The binder, a nanobody, covered a mixed surface of strands, loops and helices on bacterial thymidine kinase. This surface offered exposed backbone for hydrogen bonding, with nonpolar patches set among charged side chains.

Target sequence: MKKGRLDVISGPMFSGKSAELIRRLTIQNIAQKKIVVFKHGIDTRFGRPEDISSRNGHYLSAIPVKQVSDIYEHLDSSQGGPGFENLDLVGIDEIQFFDKDELIELCKKLVDEKGISVIACGLDSDYLRVPFETTAHLMALADSVYKSNAVCMKCRDTDAVYTHRLSGGDDRFEVGSDNYEPRCRKCRVSGE

Starting nanobody: EVQLLESGGGLVQPGGSLRLSCAASGFINLSDLMSWVRQAPGKGPEWVSGIYGFGGTTYYADSVQGRFTISRDNSKNTLYLQMNSLRAEDTAVYYCARHGVVISPNSGSPYVILSRGQGTLVTVSS

Predicted complex (target, then binder):
Amino acid sequence: MKKGRLDVISGPMFSGKSAELIRRLTIQNIAQKKIVVFKHGIDTRFGRPEDISSRNGHYLSAIPVKQVSDIYEHLDSSQGGPGFENLDLVGIDEIQFFDKDELIELCKKLVDEKGISVIACGLDSDYLRVPFETTAHLMALADSVYKSNAVCMKCRDTDAVYTHRLSGGDDRFEVGSDNYEPRCRKCRVSGE
Amino acid sequence: EVQLLESGGGLVQPGGSLRLSCAASGFINLSDLMSWVRQAPGKGPEWVSGIYGFGGTTYYADSVQGRFTISRDNSKNTLYLQMNSLRAEDTAVYYCARHGVVISPNSGSPYVILSRGQGTLVTVSS
């Protein structure tokens, strides 16, 4: 029986964690492994699609899901999914948005019970530097953890670890990346 | 590198049927939404139907629901679109595409066409 692994990629916004996730998954695609990738998000497939043809870089598609039960439905062979016997690797992006206990249980099932590897990717902490519980717990359970940094947008050093909010609101996070920038420890307290 | 080649387009009368095929070469990621996208003259692209690379659940735009059926044959790496009860407004170039929400090094994860073929023309006219 093949053994699975749990690997976690984390860091602030704009830290290159998506690039690292893409890099790892691309290597496995080249090896012709059976990979399914999920991300937290709204299904917009009925919207007007855009071509990506002029952009350089690596992109991988992901299945947008709102909750962990949607992941089970997509994987379930009785619902038309690949089933667990036909998978080598599951990627999960934006893990901070999923329910902690449900995502942990899914990861344990995939890795320990089914021998399917998981690469989980997401934000480590919110703009107040409070850890996202889901990410923190998965990091503790992981076989390996990769923490990435970003470029501080105030001083341009390469050690940004904070997702800084540019404009106010009470929500833990705001829709859209325009309201956030990465900052280092020195620059995070600008006005604090 | 995934290459996609459409065939089966042509001229058909309203109420008629056509079956489009898309031969794929290369490895299809299981999370790709394999899609038919159409573009009528002077209009932007319109997503028509999709099925994930692993198969399973099919998805349709409201404008074609009940008239079109998407399917795939994994042994031949081929995607199909059965089009029934065709109407004049179905006239378009039909593209086979890898389509979906993407993980991107940039902020956000846009819903995009990742690759597509050259297209096959479907004309519905009396």

Residues are numbered sequentially along each chain, without an antibody scheme. At the start, the binder's first recognition loop, CDR1, lay against target Lys34 to Val37, and CDR2 reached Ile63 and His74. The long CDR3 paired its backbone with that of target Glu50, Ile52, Leu60 and Ala62. All structures here were modeled, so every effect on binding is a prediction rather than a measurement.

## Step 1: Position 110

The predicted effect of changing proline 110 to arginine was about neutral. The proline had no steady partner, whereas the arginine formed a salt bridge with target Glu50. Exposed charge pairs often barely repay the cost of shedding water, which may have applied here. The starting sequence remained the working design.

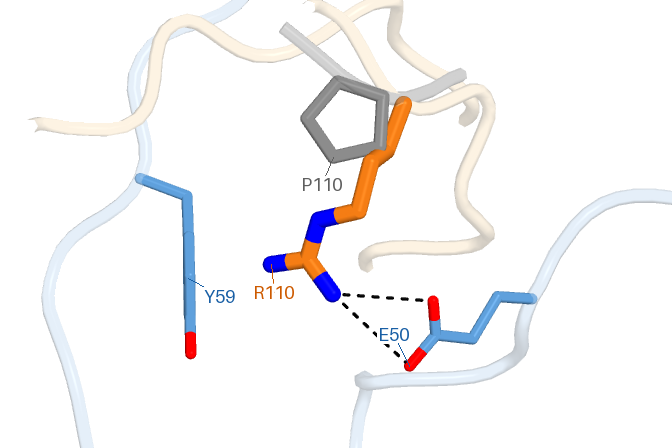
Proline 110 to arginine, with the old side chain in gray, the new one in orange, and target Glu50 and Tyr59 in blue. These views use one predicted model apiece and draw its polar contacts as dashes; some don't hold up in repeat predictions, and the text doesn't count them.

## Step 2: Positions 103, 104 and 114

For isoleucine 103 to tyrosine, serine 104 to glutamine and leucine 114 to isoleucine, binding was expected to fall sharply. Binder Ile103 had packed against target Ile22 and Ala62 while bonding to the Leu60 backbone, and binder Ser104 had touched Tyr59. The variant could not be placed reliably and was dropped. Tyrosine may have crowded the site at 103, though no substitution was tested alone.

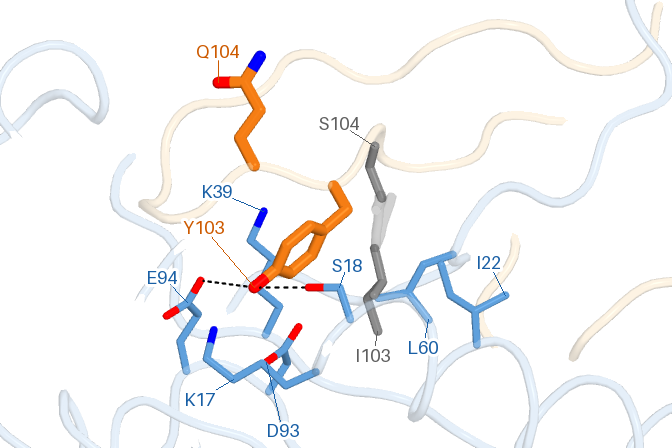
Isoleucine 103 to tyrosine and serine 104 to glutamine, near target Ile22, Lys39, Leu60 and Asp93.

## Step 3: Position 104

With serine 104 to tyrosine, the binder was predicted to hold the target more firmly. Serine had met only target Tyr59, while the ring also reached Ile52 and Arg55. Binder Pro105 settled against target Ala19 and Ile22 as binder Ile103 left Ile22. The broad aromatic side chain probably covered surface that serine could not, and Tyr104 entered the working design.

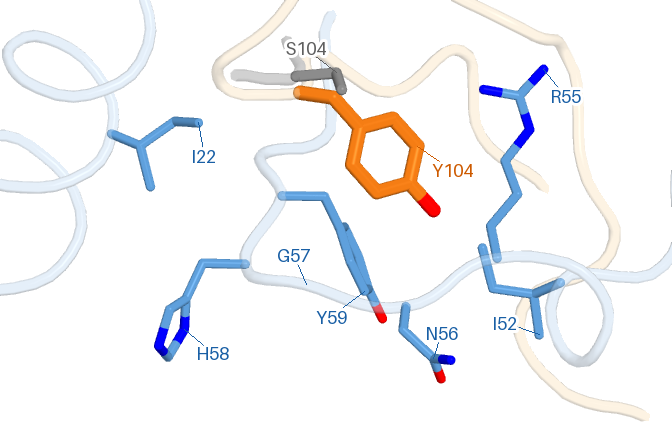
Serine 104 to tyrosine, near target Ile22, Ile52, Arg55 and Tyr59.

## Step 4: Positions 31, 113 and 114

In the prediction, serine 31 to isoleucine, isoleucine 113 to arginine and leucine 114 to tyrosine made binding much weaker. Binder Ser31 had hydrogen-bonded to the target Val37 backbone, which an isoleucine side chain cannot do. Binder Ile113 had rested on target Pro49, and Leu114 on target Ile52 and Tyr59. Without a dependable structure, the cause stayed unresolved, and the working design stood.

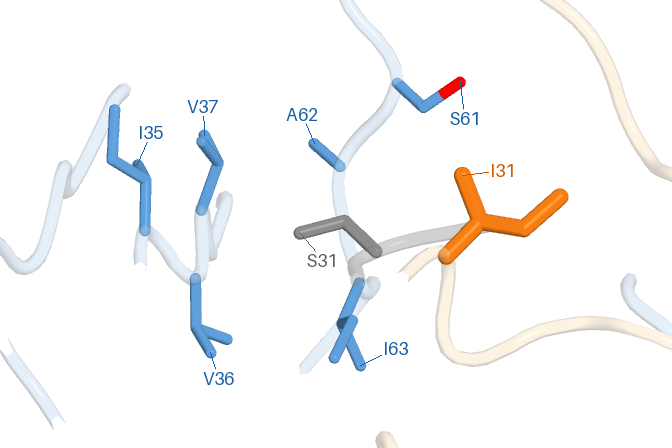
Serine 31 to isoleucine, overlaid on the earlier pose beside target Val37, Ser61 and Ala62.

## Step 5: Position 113

Isoleucine 113 to leucine was tried alone, and modeled binding dropped steeply. Isoleucine had packed on target Pro49 and paired with the Glu50 backbone, but the leucine variant had no trustworthy placement. Isoleucine branches next to the backbone and favors an extended chain, so it may have supported that pairing better than its isomer. It was retained.

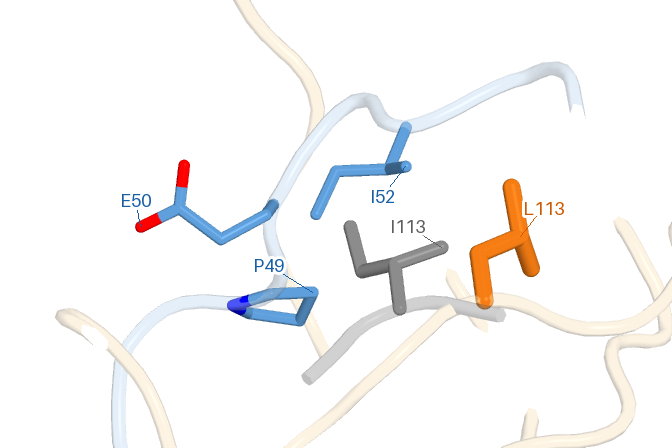
Isoleucine 113 to leucine, with target Pro49, Glu50 and Ile52.

## Step 6: Positions 105, 110 and 112

The computed effect of proline 105 to tryptophan, proline 110 to aspartate and valine 112 to tyrosine was a large reduction in binding. Binder Pro105 had touched target Ala19 and Ile22, Pro110 had met Arg55, and Val112 had lain against Glu50 and Ile52. No convincing complex emerged, and the set was discarded. Added bulk, a looser loop or an acid near target Glu50 could each have contributed.

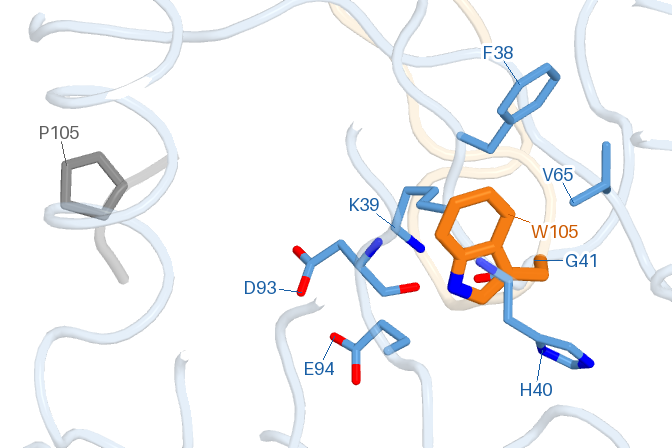
Proline 105 to tryptophan, overlaid on the earlier pose with target Phe38, Lys39, Asp93 and Glu94.

## Step 7: Positions 56, 103 and 111

For glycine 56 to alanine, isoleucine 103 to alanine and tyrosine 111 to histidine, the model expected binding to fall far below that of the working design. Binder Gly56 had bonded to the target Gly80 backbone, Ile103 had packed on Ala62 and Asp93, and Tyr111 had spread along the loop from Thr44 to Pro49. Smaller side chains at 103 and 111 plausibly sacrificed packing, but the new arrangement was uncertain. Nothing was kept.

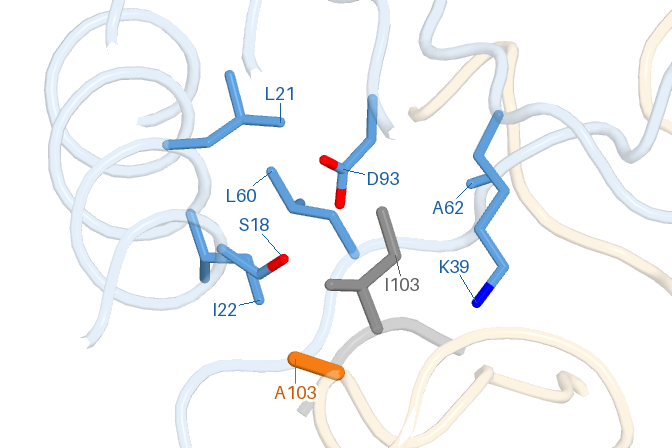
Isoleucine 103 to alanine, among target Lys39, Leu60, Ala62 and Asp93.

## Step 8: Positions 31, 101 and 103

Serine 31 to glutamate, valine 101 to tryptophan and isoleucine 103 to histidine made predicted binding far weaker. The original residues had all met target Ala62, and binder Val101 and Ile103 had paired with the target backbone at Ala62 and Leu60. Larger or more polar groups may have disturbed this close fit. The variant lacked a reliable pose and was set aside.

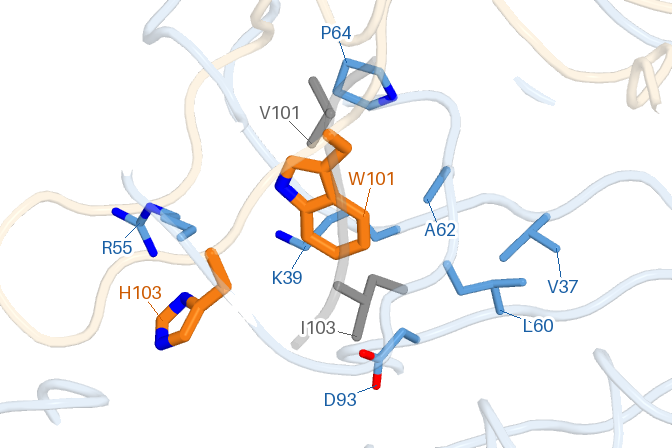
Valine 101 to tryptophan and isoleucine 103 to histidine, overlaid on the earlier pose near target Leu60, Ala62 and Pro64.

## Step 9: Positions 52, 54 and 111

Tyrosine 52 to asparagine, phenylalanine 54 to isoleucine and tyrosine 111 to asparagine were tried together, and computed binding dropped heavily. Binder Tyr52 had contacted target Arg45, Ile63 and His74, while Phe54 had covered Val36, Ile63, Gly81 and Pro82. Losing these rings along with that of Tyr111 probably removed much buried surface, although the new contacts could not be established. The working design was unchanged.

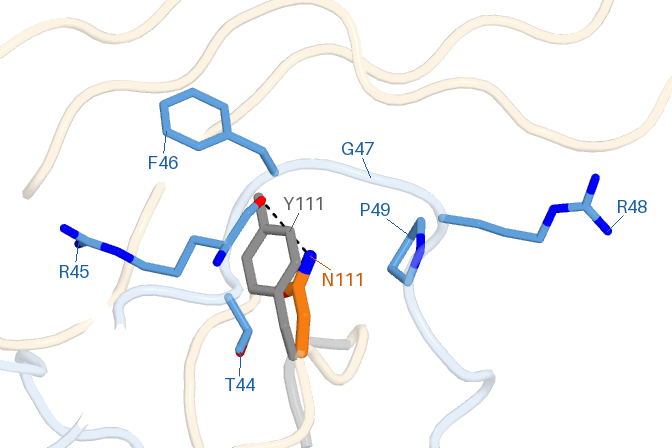
Tyrosine 111 to asparagine, beside the target loop from Thr44 to Pro49.

## Step 10: Positions 31, 103 and 112

The predicted effect of serine 31 to threonine, isoleucine 103 to valine and valine 112 to methionine was a large loss of binding. Binder Ser31 and Ile103 had sat against target Ala62, and Val112 against Glu50 and Ile52. Each substitution preserved the general chemistry, yet the model found no secure placement, suggesting that shape mattered at one or more of these sites. None was carried forward.

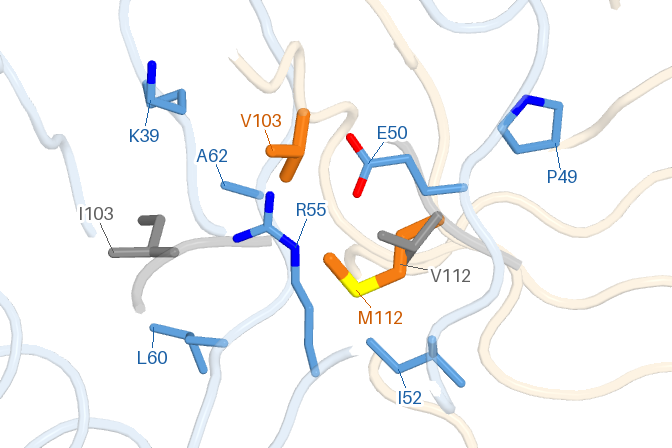
Isoleucine 103 to valine and valine 112 to methionine, overlaid on the earlier pose with target Glu50, Ile52, Leu60 and Ala62.

## Step 11: Positions 55, 59 and 111

For glycine 55 to asparagine, tyrosine 59 to proline and tyrosine 111 to leucine, binding was expected to fall greatly. The binder's Tyr59 had packed on target Arg45 and Phe46, and both tyrosines had hydrogen-bonded to Arg45. Their replacements lacked hydroxyl groups, and proline may also have distorted the binder's strand. No credible pose was available to check this, and the variant was dropped.

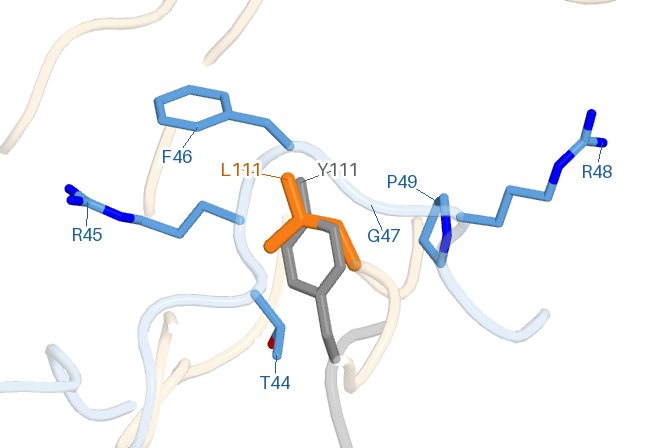
Tyrosine 111 to leucine, overlaid on the earlier pose along target Thr44 to Pro49.

## Step 12: Positions 57, 112 and 113

With threonine 57 to isoleucine, valine 112 to threonine and isoleucine 113 to leucine, the modeled binder held the target less firmly. Binder Ile57 gained packing on target Glu73 and His74, but Thr112 and Leu113 only grazed the target, and the backbone bond from 113 to Glu50 disappeared. That loosening probably outweighed the gain, and the working design stood. The contacts did not explain why Leu113 fared less badly here than alone.

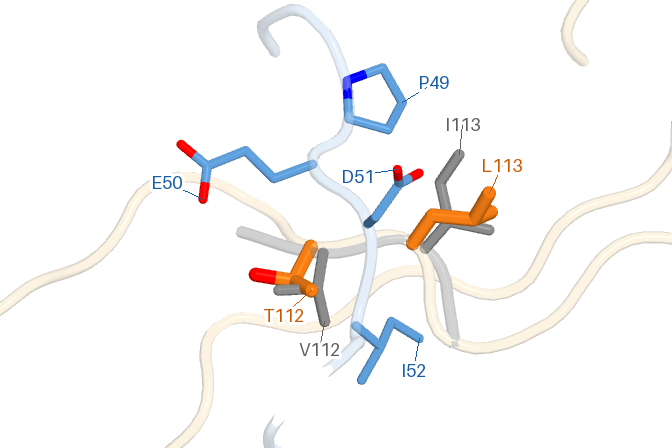
Isoleucine 113 to leucine and valine 112 to threonine, beside target Pro49 to Ile52.

## Step 13: Positions 31, 109 and 113

In the prediction, serine 31 to leucine, serine 109 to tryptophan and isoleucine 113 to phenylalanine made binding much weaker. All added bulk where the binder already touched the target, at Ser61 and Ala62, at Lys39, and at Pro49, respectively. Leucine also lacked the hydroxyl for bonding to target Val37. Crowding was plausible but unconfirmed, since the binder's position was uncertain, and the set was rejected.

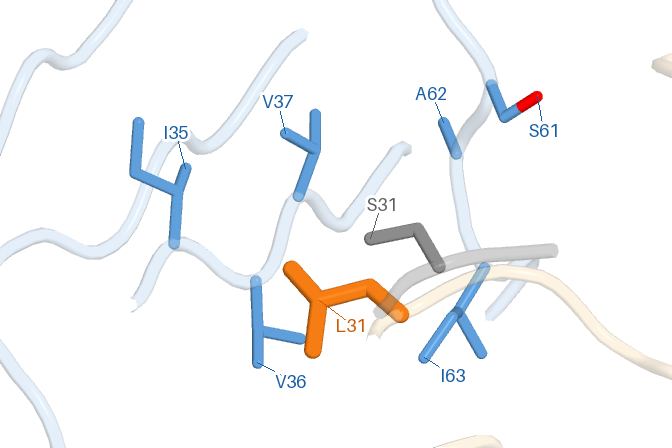
Serine 31 to leucine, overlaid on the earlier pose near target Val37, Ser61 and Ala62.

## Step 14: Positions 55, 107 and 110

Glycine 55 to serine, serine 107 to glycine and proline 110 to arginine were tried, and modeled binding rose. Binder Gly55 had only brushed target Gly80, whereas serine packed against His74 and hydrogen-bonded to it. Nearby, binder Phe54 exchanged target Gly81 for the nonpolar Leu75 and Leu87, though binder Gly56 lost its bond to Gly80. Gly107 made little contact, and Arg110 traded packing on target Arg55 for the Glu50 salt bridge.

Because that bridge had been neutral in step 1, the CDR2 changes were a plausible source of the gain, but they were not isolated. All three substitutions joined the working design.

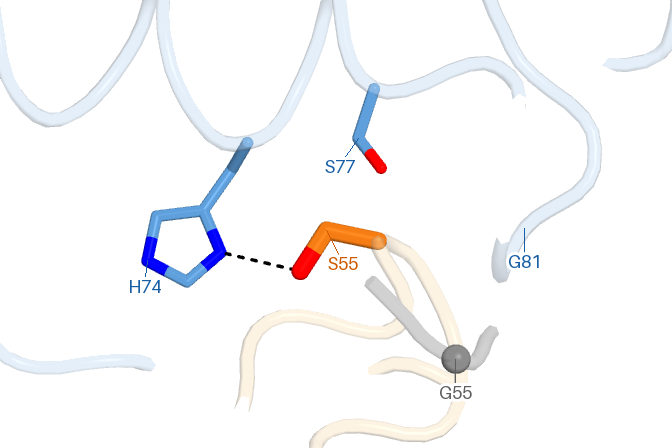
Glycine 55 to serine, with the old binder laid onto the new pose beside target His74, Ser77 and Gly81.

## Step 15: Positions 99, 101 and 111

The predicted effect of histidine 99 to phenylalanine, valine 101 to tyrosine and tyrosine 111 to tryptophan was an improvement. Binder His99 had scarcely reached target Pro49, while phenylalanine packed on both Phe46 and Pro49. Tyr101 preserved valine's backbone bond to target Ala62 and its contact with Pro64. Trp111 gave up hydrogen bonds to target Arg45 and Glu50 and lay against Phe46 and Pro64 instead. A nonpolar cluster around Phe46 may have more than repaid those bonds, and the substitutions were kept together.

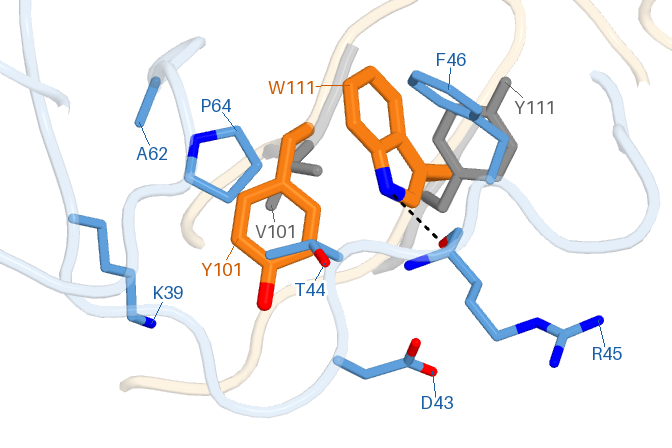
Tyrosine 111 to tryptophan and valine 101 to tyrosine, near target Arg45, Phe46, Ala62 and Pro64.

## Step 16: Positions 52, 104 and 105

For tyrosine 52 to aspartate, tyrosine 104 to lysine and proline 105 to glutamate, the model expected binding to fall sharply. Binder Asp52 lost the ring's packing on target Ile63 and His74. Lys104 still touched target Tyr59, and Glu105 added hydrogen bonds to Ala19 and His58. However, the binder shifted, and its Leu30 and Ser31 lost their contacts with target Lys34, Ile35 and Val37. The new bonds apparently could not compensate, and the variant was not kept.

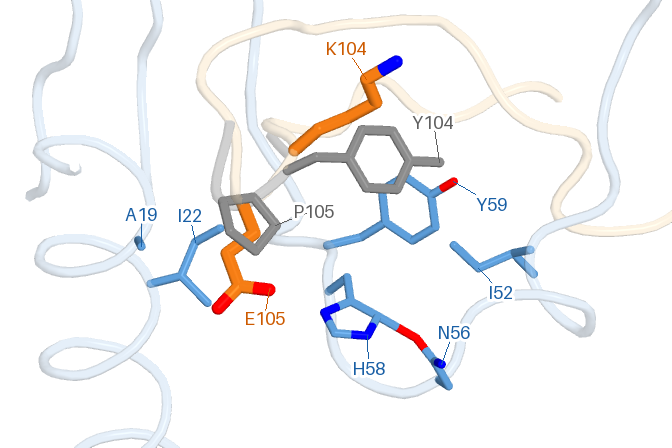
Proline 105 to glutamate and tyrosine 104 to lysine, near target Ala19, Ile22, His58 and Tyr59.

## What the target favored

The best design came from step 15 and was predicted to bind far better than the start. It carried Ser55, Phe99, Tyr101, Tyr104, Gly107, Arg110 and Trp111.

Final nanobody: EVQLLESGGGLVQPGGSLRLSCAASGFINLSDLMSWVRQAPGKGPEWVSGIYGFSGTTYYADSVQGRFTISRDNSKNTLYLQMNSLRAEDTAVYYCARFGYVIYPNGGSRWVILSRGQGTLVTVSS

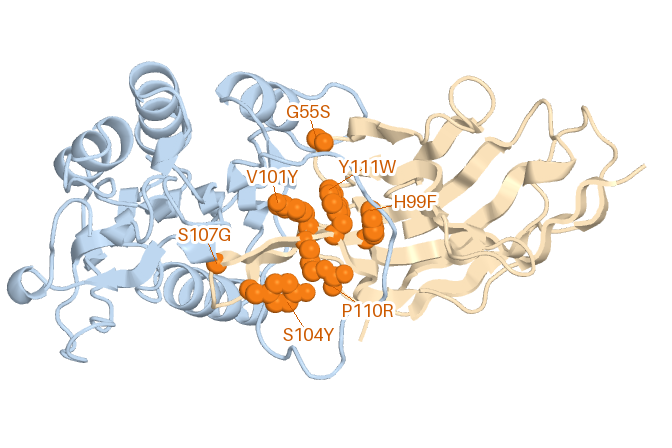
The whole final complex, with the target in pale blue, the binder in pale orange and side chains that differ from the start as orange spheres.

The predictions favored a binder whose CDR3 paired with exposed target backbone: position 101 with Ala62, 103 with Leu60, and 113 with Glu50 and Ile52. Isoleucine was preferred over leucine at 113 and, on evidence from combined substitutions only, over the alternatives at 103. Position 101 accepted valine or tyrosine. At 31, a small serine suited the bond to target Val37.

Around these anchors, the predictions favored aromatic packing: binder Tyr104 on target Tyr59, Phe99 and Trp111 around target Phe46, and Tyr52 and Phe54 on the patch containing target Ile63, His74 and Leu75. A small hydrogen-bonding residue at 55 fitted beside target His74, while the salt bridge from 110 offered little alone.

The changes to avoid, on these predictions, were reshaping the anchors, stripping away interface rings and replacing packed residues with charged ones. Most were tested in groups, so the warnings apply more firmly to those combinations than to any single substitution.